# A helical minibinder against a Phenylobacterium PEP-CTERM protein

A tryptophan on one of the target's strands was the landmark of this site, offering a broad ring to nonpolar side chains. A methionine and a second tryptophan lay nearby, and a loop bearing a glutamate and a phenylalanine extended the surface. The target was a PEP-CTERM protein-sorting domain-containing protein from an unclassified Phenylobacterium, and the binder had 82 residues. All structures and outcomes here were computed predictions, not laboratory measurements.

Target sequence: MKRFAFAAAAVATLAFGGAANAATNLVLNGSFEEAPLGFAWTYSGSGADVPAHQAVIIPYNSTAAYPGGAFGEPIPPDNSSSPSPDAVGDNAAYFVADNSTETLSQMVWLDPGIYTIGFSVYVPLNGFNNSGDASFTATVAGQAFTTFNVDGSTPQQWVHYGSIANITVGDWYETSFTYKSGAAPAGDFLVDRVYIVAGNAIPEPGTWALMILGFGGAGAALRRSRRLGVATA

Starting binder: SYEGLTKEEREELEEEEAREAKRAKRKIMRELLKAGIAKLKVEIAELKKSGEPGAPEKLADAQYKLSMAQSILAQVKAALAQ

Structure prediction before any mutation:
């Protein structure tokens, strides 16, 4: 009788034991670059503006109208400090519906351990100047982050939000973003660089100091140009 | 750094590295998903036999997670089959 060796456990052990493991983002398509756009994410949405203005993936620097852009406002690439091993790439997820509630979610299996988790958020000036507010609620690795409101945000700035998750039970954990908008025209959000990386190690002293201030880490070494994101200045 | 290569050669090498990294990540994730699904199936089987208080609620939760995990695994398998 063949033994069922846990090949995934053996692969996970090798991945967790090496630099490649420390660089592996456990969120699939966390930078929204994989085809088809939205790969591995489950979308749900309801409200007055769904599906007409439902969440979409848009390219950076697009001057197109929805759904190819943020209604003429070019969105710069995520330049925030982020420890995500995924490249910034060319795209972000864009939430723009009015009087609507929308969720992007992904279930992620996590063994017990310490994880570095986070995401980046941007509020377009166009959306910020709208009279209606909107809120964005994030959960990563089952850990809730605070709710963000357009009215309380700094527009035209990528902001990285990071934390450490201590997973004590091996299970499936939710990673999700819920956008909820009020009166038309409501504010907008973009999200990019969603990550869960095994390990509690602080890559560099400067990164640790920024995380003590509640934000960000230095990026992992990459074979090509990388951007270092710093959550909240 | 790709010193000593033409611009075209650097771009081609970078594209190849990106494709290889994407495929390698998908293979790792496929195996992690399979392992998590296997654990979940064992848990579901035990919950179906349990007479403990709260077992029906835990069973419903585990079955929901299984459905979501199988959907993601199917997407990863389809992507790897290309």
């Amino acid at each position: 009788m063949k033994r069922f060796a846990f090949a995934a456990a053996a692969v996970a052990t090798l991945a967790f034991g090496g630099a490649a493991n420390a660089a592996t983002n456990l969120v699939l398509n966390g930078s929204f670059e994989e085809a088809p756009l939205g790969f591995a994410w489950t979308y749900s949405g309801s409200g007055a503006d769904v599906p007409a203005h439902q969440a979409v993936i848009i390219p950076y620097n697009s001057t197109a109208a929805y759904p190819g852009g943020a209604f003429g406002e070019p969105i710069p690439p995520d330049n925030s400090s982020s420890p995500s091993p995924d490249a910034v790439g060319d795209n972000a997820a864009y939430f723009v519906a009015d009087n609507s509630t929308e969720t992007l979610s992904q279930m992620v299996w996590l063994d017990p351990g310490i994880y570095t988790i986070g995401f980046s958020v941007y509020v377009p000036l166009n959306g910020f100047n709208n009279s209606g507010d909107a809120s964005f609620t994030a959960t990563v690795a089952g850990q809730a982050f605070t709710t963000f409101n357009v009215d309380g945000s700094t527009p035209q700035q990528w902001v990285h939000y990071g934390s450490i998750a201590n997973i004590t039970v091996g299970d499936w954990y939710e990673t999700s973003f819920t956008y909820k908008s009020g009166a038309a025209p409501a504010g907008d959000f973009l999200v990019d660089r969603v990550y869960i990386v095994a390990g509690n190690a602080i890559p560099e002293p400067g990164t640790w100091a920024l995380m003590i201030l509640g934000f960000g880490g230095a990026g992992a070494a990459l074979r090509r140009s990388r951007r270092l994101g710093v959550a909240t200045a | 750094s790709y010193e000593g290569l033409t611009k075209e050669e650097r771009e081609e090498l970078e594209e190849e590295e990106a494709r290889e990294a994407k495929r390698a990540k998908r293979k790792i994730m496929r195996e992690l998903l399979k392992a998590g699904i296997a654990k979940l199936k064992v848990e579901i089987a035990e919950l179906k036999k349990s007479g403990e208080p709260g077992a029906p609620e835990k069973l419903a939760d585990a079955q929901y997670k299984l459905s979501m995990a199988q959907s993601i695994l199917a997407q990863v398998k389809a992507a790897l089959a290309q």

At the start, the binder's Leu33, Leu40, Lys65 and Ala69 gathered around that landmark, Trp172. Its first helix also paired Arg26 with the target's Glu34, while its second laid Gln75 and Ala79 against the target's Phe39. Each trial made one or two replacements in the working design, meaning the best binder up to that point.

## The loop around the target's Glu34

Trial 1 put methionine in place of Lys22 and glutamate in place of Arg26. Set against the starting design, the variant was predicted to bind less well. Lys22 had only grazed the target's Glu34, whereas Arg26 had formed a salt bridge with it, and the variant could not be placed reliably. Turning an attractive charge pair into a repulsive one was a plausible cause, although the trial did not separate the two replacements.

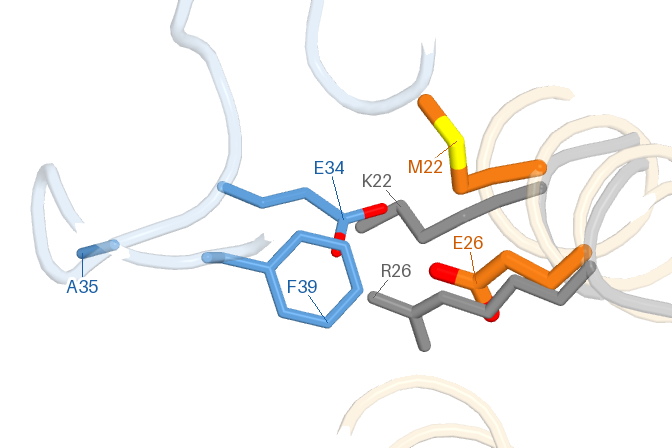
Methionine in place of Lys22 and glutamate in place of Arg26, with old side chains gray, new ones orange and the target's Glu34, Ala35 and Phe39 blue. These views use one predicted model apiece and draw its polar contacts as dashes; only those that persist from model to model count as bonds in the text.

## The strands bearing the target's Trp172 and Met107

Trial 2 tried phenylalanine in place of Gly36, and the short version was likely worse binding. This first-helix glycine had lightly brushed the target's Trp109 and Trp172. No dependable pose emerged with phenylalanine, perhaps because the helix passed too close to the tryptophans to admit another ring.

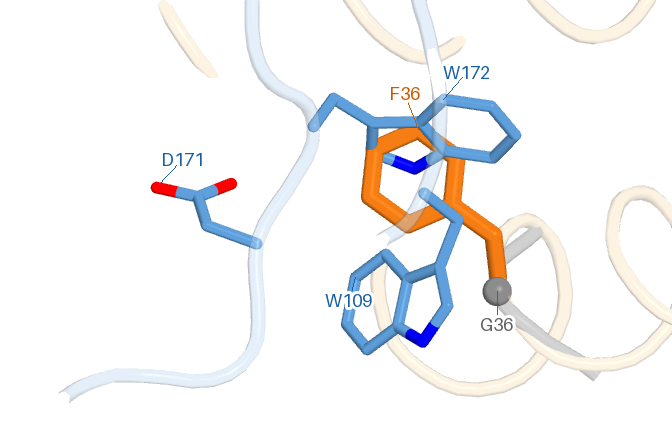
Phenylalanine in place of Gly36, overlaid on the earlier pose beside the target's Trp109, Asp171 and Trp172.

With phenylalanine in place of Ile72 in trial 3, the binder was expected to hold the target less strongly. From the second helix, isoleucine had made glancing contact with the target's Leu28, Ala40, Gln106 and Met107. Loose packing can invite a larger side chain, but the variant's placement was uncertain, suggesting that a rigid ring did not suit this space.

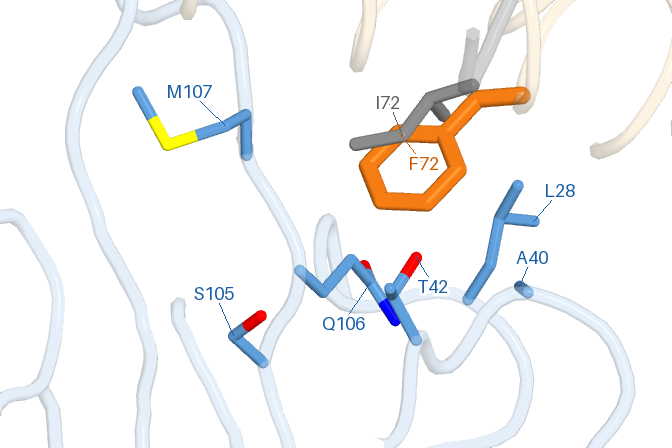
Phenylalanine in place of Ile72, among the target's Leu28, Ala40, Gln106 and Met107.

Trial 4 combined arginine in place of Lys22 with leucine in place of Ala69. Compared with the starting design, its modelled binding was superior, and it became the working design. Arg22 rested against the target's Glu34, which lysine had scarcely reached. Leu69 kept alanine's contact with the target's Trp172 and extended to Met107, plausibly filling a nonpolar gap between them.

The binder also shifted. Its Lys25 met the target's Leu28, its Met68 met Ser105, and its Tyr64 formed a hydrogen bond to Glu174. In exchange, Lys25 lost a salt bridge to the target's Asp86, and the binder's Met29 and Lys39 left the target's Leu26 and Trp109, respectively. This trial alone could not assign the gain to either replacement.

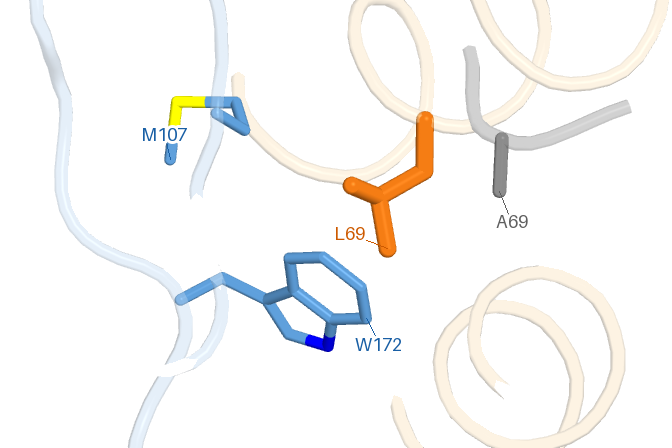
Leucine in place of Ala69, beside the target's Met107 and Trp172.

Trial 5 put phenylalanine in place of Leu69, and the forecast, in brief, was far worse binding. Leucine had lain against the target's Met107 and Trp172, while phenylalanine gave no trustworthy arrangement. Both side chains are hydrophobic, so bulk or shape was the likelier problem.

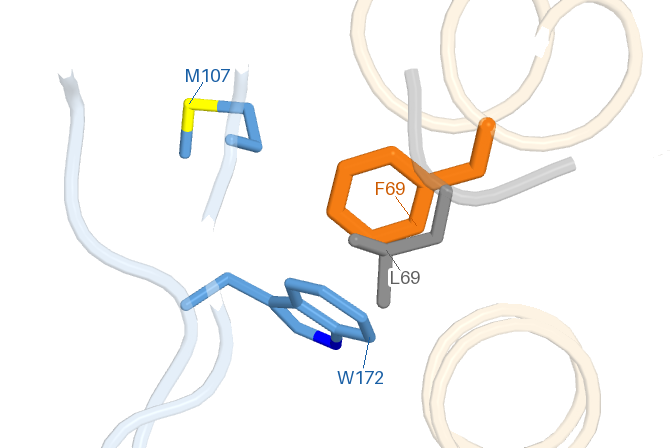
Phenylalanine in place of Leu69, beside the target's Met107 and Trp172.

## Along the binder's first helix

Given tyrosine in place of Arg26 in trial 6, the binder was predicted to bind far less strongly. In the working design, arginine both formed a salt bridge with the target's Glu34 and leaned on Phe39. The variant had no convincing pose. Tyrosine could in principle pack against a ring, but it lacked the positive charge that probably anchored this position.

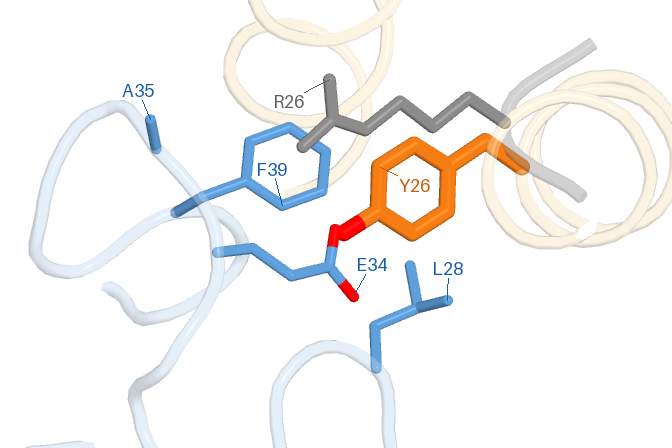
Tyrosine in place of Arg26, overlaid on the earlier pose near the target's Leu28, Glu34 and Phe39.

Trial 7 set leucine in place of Gly36. Next to the working design, its computed binding was far inferior. Glycine had just skimmed the target's Trp172, and with leucine the complex could not be modelled with confidence. Since aromatic and aliphatic replacements had both fared poorly, the position seemed to have little room for a large side chain.

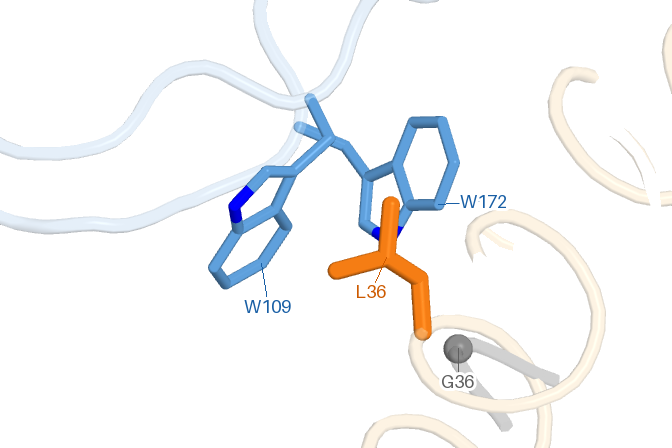
Leucine in place of Gly36, overlaid on the earlier pose beside the target's Trp109 and Trp172.

For trial 8, valine in place of Ala24, the summary was likely no change in binding. The pose moved, but neither residue kept a steady contact with the target, so the added nonpolar surface apparently had nothing to engage. Alanine was retained.

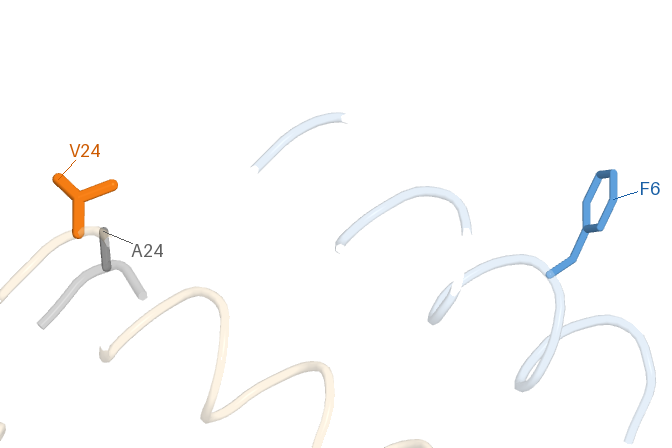
Valine in place of Ala24, with the target's Phe6.

When trial 9 put arginine in place of Glu20 and tyrosine in place of Arg26, binding was expected to be much weaker. Glu20 had had no regular partner on the target, whereas Arg26 had engaged the target's Glu34 and Phe39. No reliable pose was found. The tyrosine had caused a large setback by itself, and a new arginine elsewhere on the helix did not rescue it.

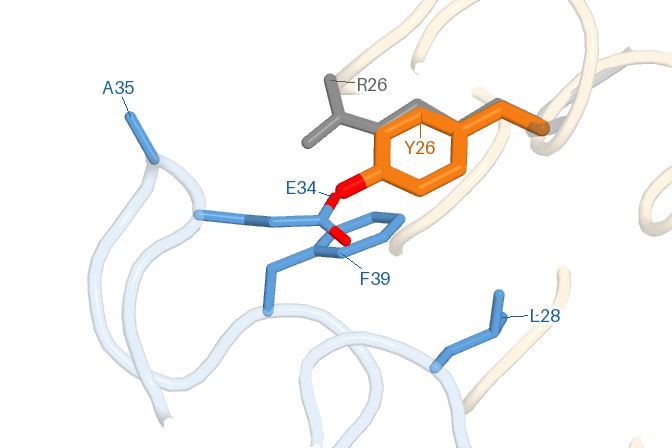
Tyrosine in place of Arg26, superimposed on the earlier pose with the target's Glu34, Ala35 and Phe39.

Trial 10 put leucine in place of Lys27, and its predicted binding was about level with the working design's. The pose shifted, but neither side chain touched the target consistently. Successive residues point about 100 degrees apart around a helix, which could explain why the neighbour of Arg26 was so tolerant. Lysine stayed.

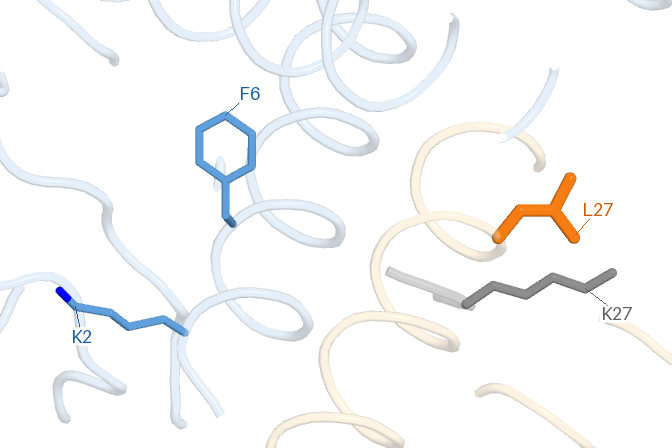
Leucine in place of Lys27, with the target's Lys2 and Phe6.

Trial 11 tried leucine in place of Lys25: in short, likely far worse binding. Lysine had hydrogen-bonded to the backbone of the target's Asn25 while lying against Leu28. The variant's position on the target was unresolved. Leucine could offer nonpolar packing but no side-chain hydrogen bond, which suggested that the polar tip mattered.

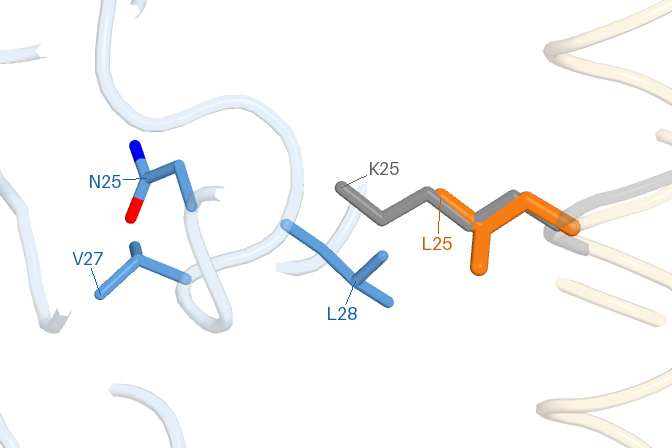
Leucine in place of Lys25, overlaid on the earlier pose near the target's Asn25, Val27 and Leu28.

With lysine back in place of Arg22 in trial 12, the binder was predicted to bind less strongly. Both residues rested on the target's Glu34, though the pose shifted, so the contacts did not explain the difference. Arginine's broad, flat charged group may have fitted there better. This reversal did isolate Arg22 as a contributor when Leu69 was present.

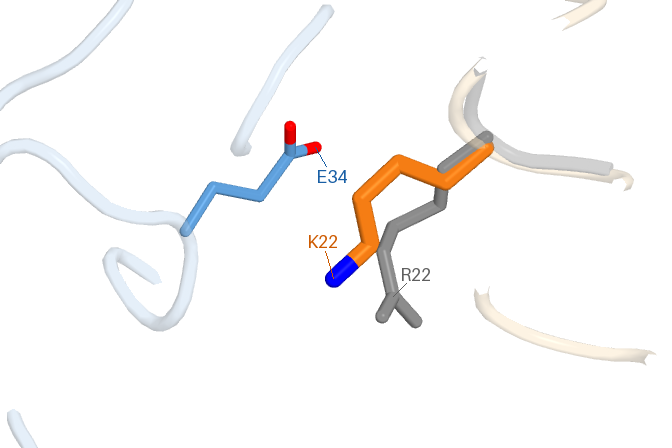
Lysine in place of Arg22 beside the target's Glu34, with the earlier binder laid onto the new pose.

Trial 13 paired lysine in place of Arg22 with valine in place of Ala24. Weighed against the working design, its modelled binding was inferior. In a shifted pose, lysine still met the target's Glu34, and valine, like alanine, found no lasting contact. The single replacements pointed to the loss of arginine as the cause.

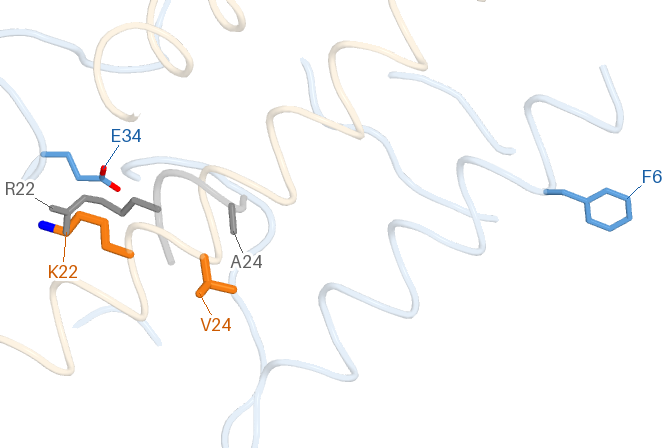
Lysine in place of Arg22 and valine in place of Ala24, with the target's Phe6 and Glu34.

## Where the target's loops met its strands

Trial 14 put tyrosine in place of Arg26 and lysine in place of Met68, and the upshot was likely far worse binding. Arg26 had held the target's Glu34 and Phe39, and Met68 had covered its Ser105, Gln106 and Met107. The variant yielded no credible pose. Burying a charge against the strand could have been costly, but tyrosine alone had already done great harm, so the lysine's effect remained unknown.

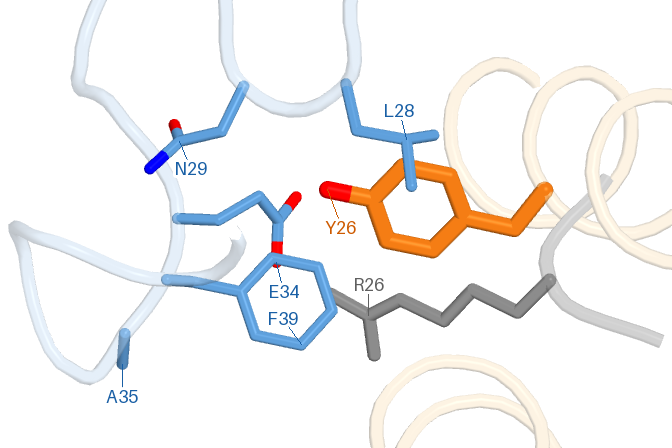
Tyrosine in place of Arg26, near the target's Leu28, Asn29, Glu34 and Phe39.

Given leucine in place of Ile72 in trial 15, the binder was expected to bind far more strongly, and it became the working design. Isoleucine had been resting on the target's Gln106, whereas leucine settled on Ala40 in the loop. The pose shifted, and the binder's Met68 also left the target's Gln106. Leucine has the same volume as isoleucine but branches farther from the backbone and favors helices more. Together with the phenylalanine result, this suggested that the position rewarded a particular shape more than added bulk.

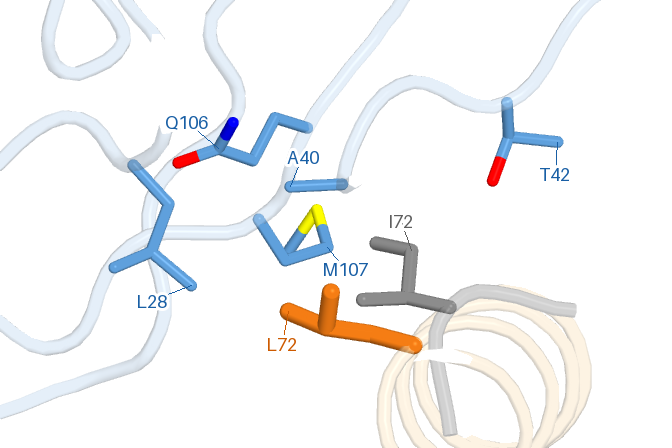
Leucine in place of Ile72, among the target's Leu28, Ala40, Thr42, Gln106 and Met107.

Trial 16 put valine in place of Met29. Set beside the working design, its computed binding was superior, and the replacement was carried forward. Both first-helix side chains touched the target's Leu28, but the binder moved and its Lys25 regained a hydrogen bond to the backbone of the target's Val27, present at the start. The shorter valine may have let the helix sit more snugly against this loop.

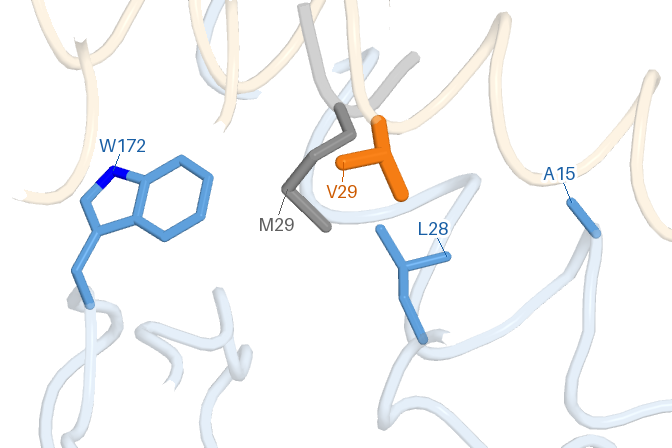
Valine in place of Met29, with the target's Ala15, Leu28 and Trp172.

## The polar edges of the site

Trial 17 combined glutamine in place of Lys25 with glutamate in place of Ile28, and the short version was likely little change in binding. In a shifted pose, glutamine kept the hydrogen bond to the target's Asn25 backbone and the packing on Leu28, but lost the bond to Val27. Binder position 28 had no steady contact before or after. The contrast with leucine at position 25 suggested that donating a hydrogen bond mattered more there than charge. Neither replacement was kept.

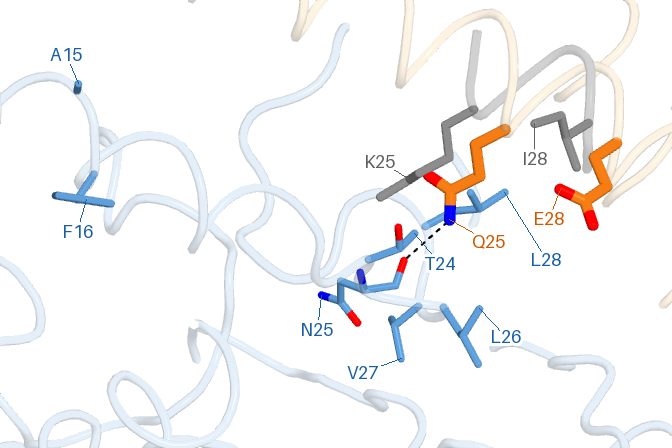
Glutamine in place of Lys25 and glutamate in place of Ile28, with the target's Asn25, Val27 and Leu28.

With glutamate in place of Lys65 in trial 18, the binder was predicted to hold less tightly, so lysine stayed. This second-helix lysine had lain against the target's Met107 and formed a salt bridge with Asp171. Glutamate kept the packing but brought a negative charge close to that aspartate, making repulsion the probable cause. The pose also moved, and the binder's Tyr64 lost its packing on the target's Glu174.

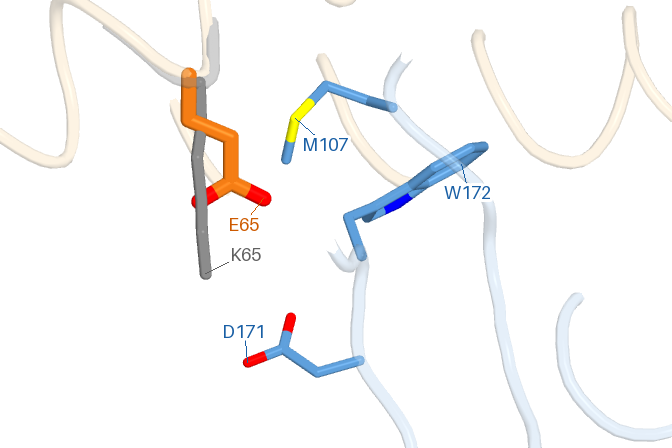
Glutamate in place of Lys65, beside the target's Met107, Asp171 and Trp172.

## The whole interface

The best design overall came from trial 16, with arginine in place of Lys22, valine in place of Met29, leucine in place of Ala69 and leucine in place of Ile72. It was predicted to bind far better than the start, and its interface was modelled with confidence.

Final binder: SYEGLTKEEREELEEEEAREARRAKRKIVRELLKAGIAKLKVEIAELKKSGEPGAPEKLADAQYKLSMLQSLLAQVKAALAQ

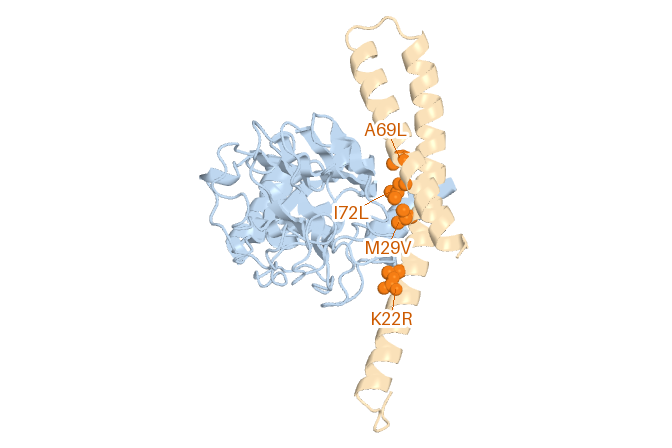
The whole final complex, with the target pale blue, the binder pale orange and the side chains that differ from the start as orange spheres.

The predictions favored a nonpolar core of moderately sized side chains: Leu72 on the target's Ala40, Val29 on its Leu28, and Leu69 on its Met107 and Trp172, although the gain from Leu69 was never isolated. The binder's Leu32, Leu33, Tyr64 and Met68 also covered the strands, while its Gln75 and Ala79 met the loop at the target's Phe39. None of those was varied alone.

Around that core, the predictions favored arginine at binder positions 22 and 26, facing the target's Glu34, and lysine at 65, facing its Asp171. Position 25 appeared to need a hydrogen-bond donor, such as lysine or glutamine, able to reach the target's Asn25 backbone. Extra nonpolar surface at binder positions 24 and 27 brought no predicted gain. The changes to avoid, by these predictions, were large side chains in place of Gly36, phenylalanine at 69 or 72, leucine at 25, glutamate at 65 and the loss of Arg26.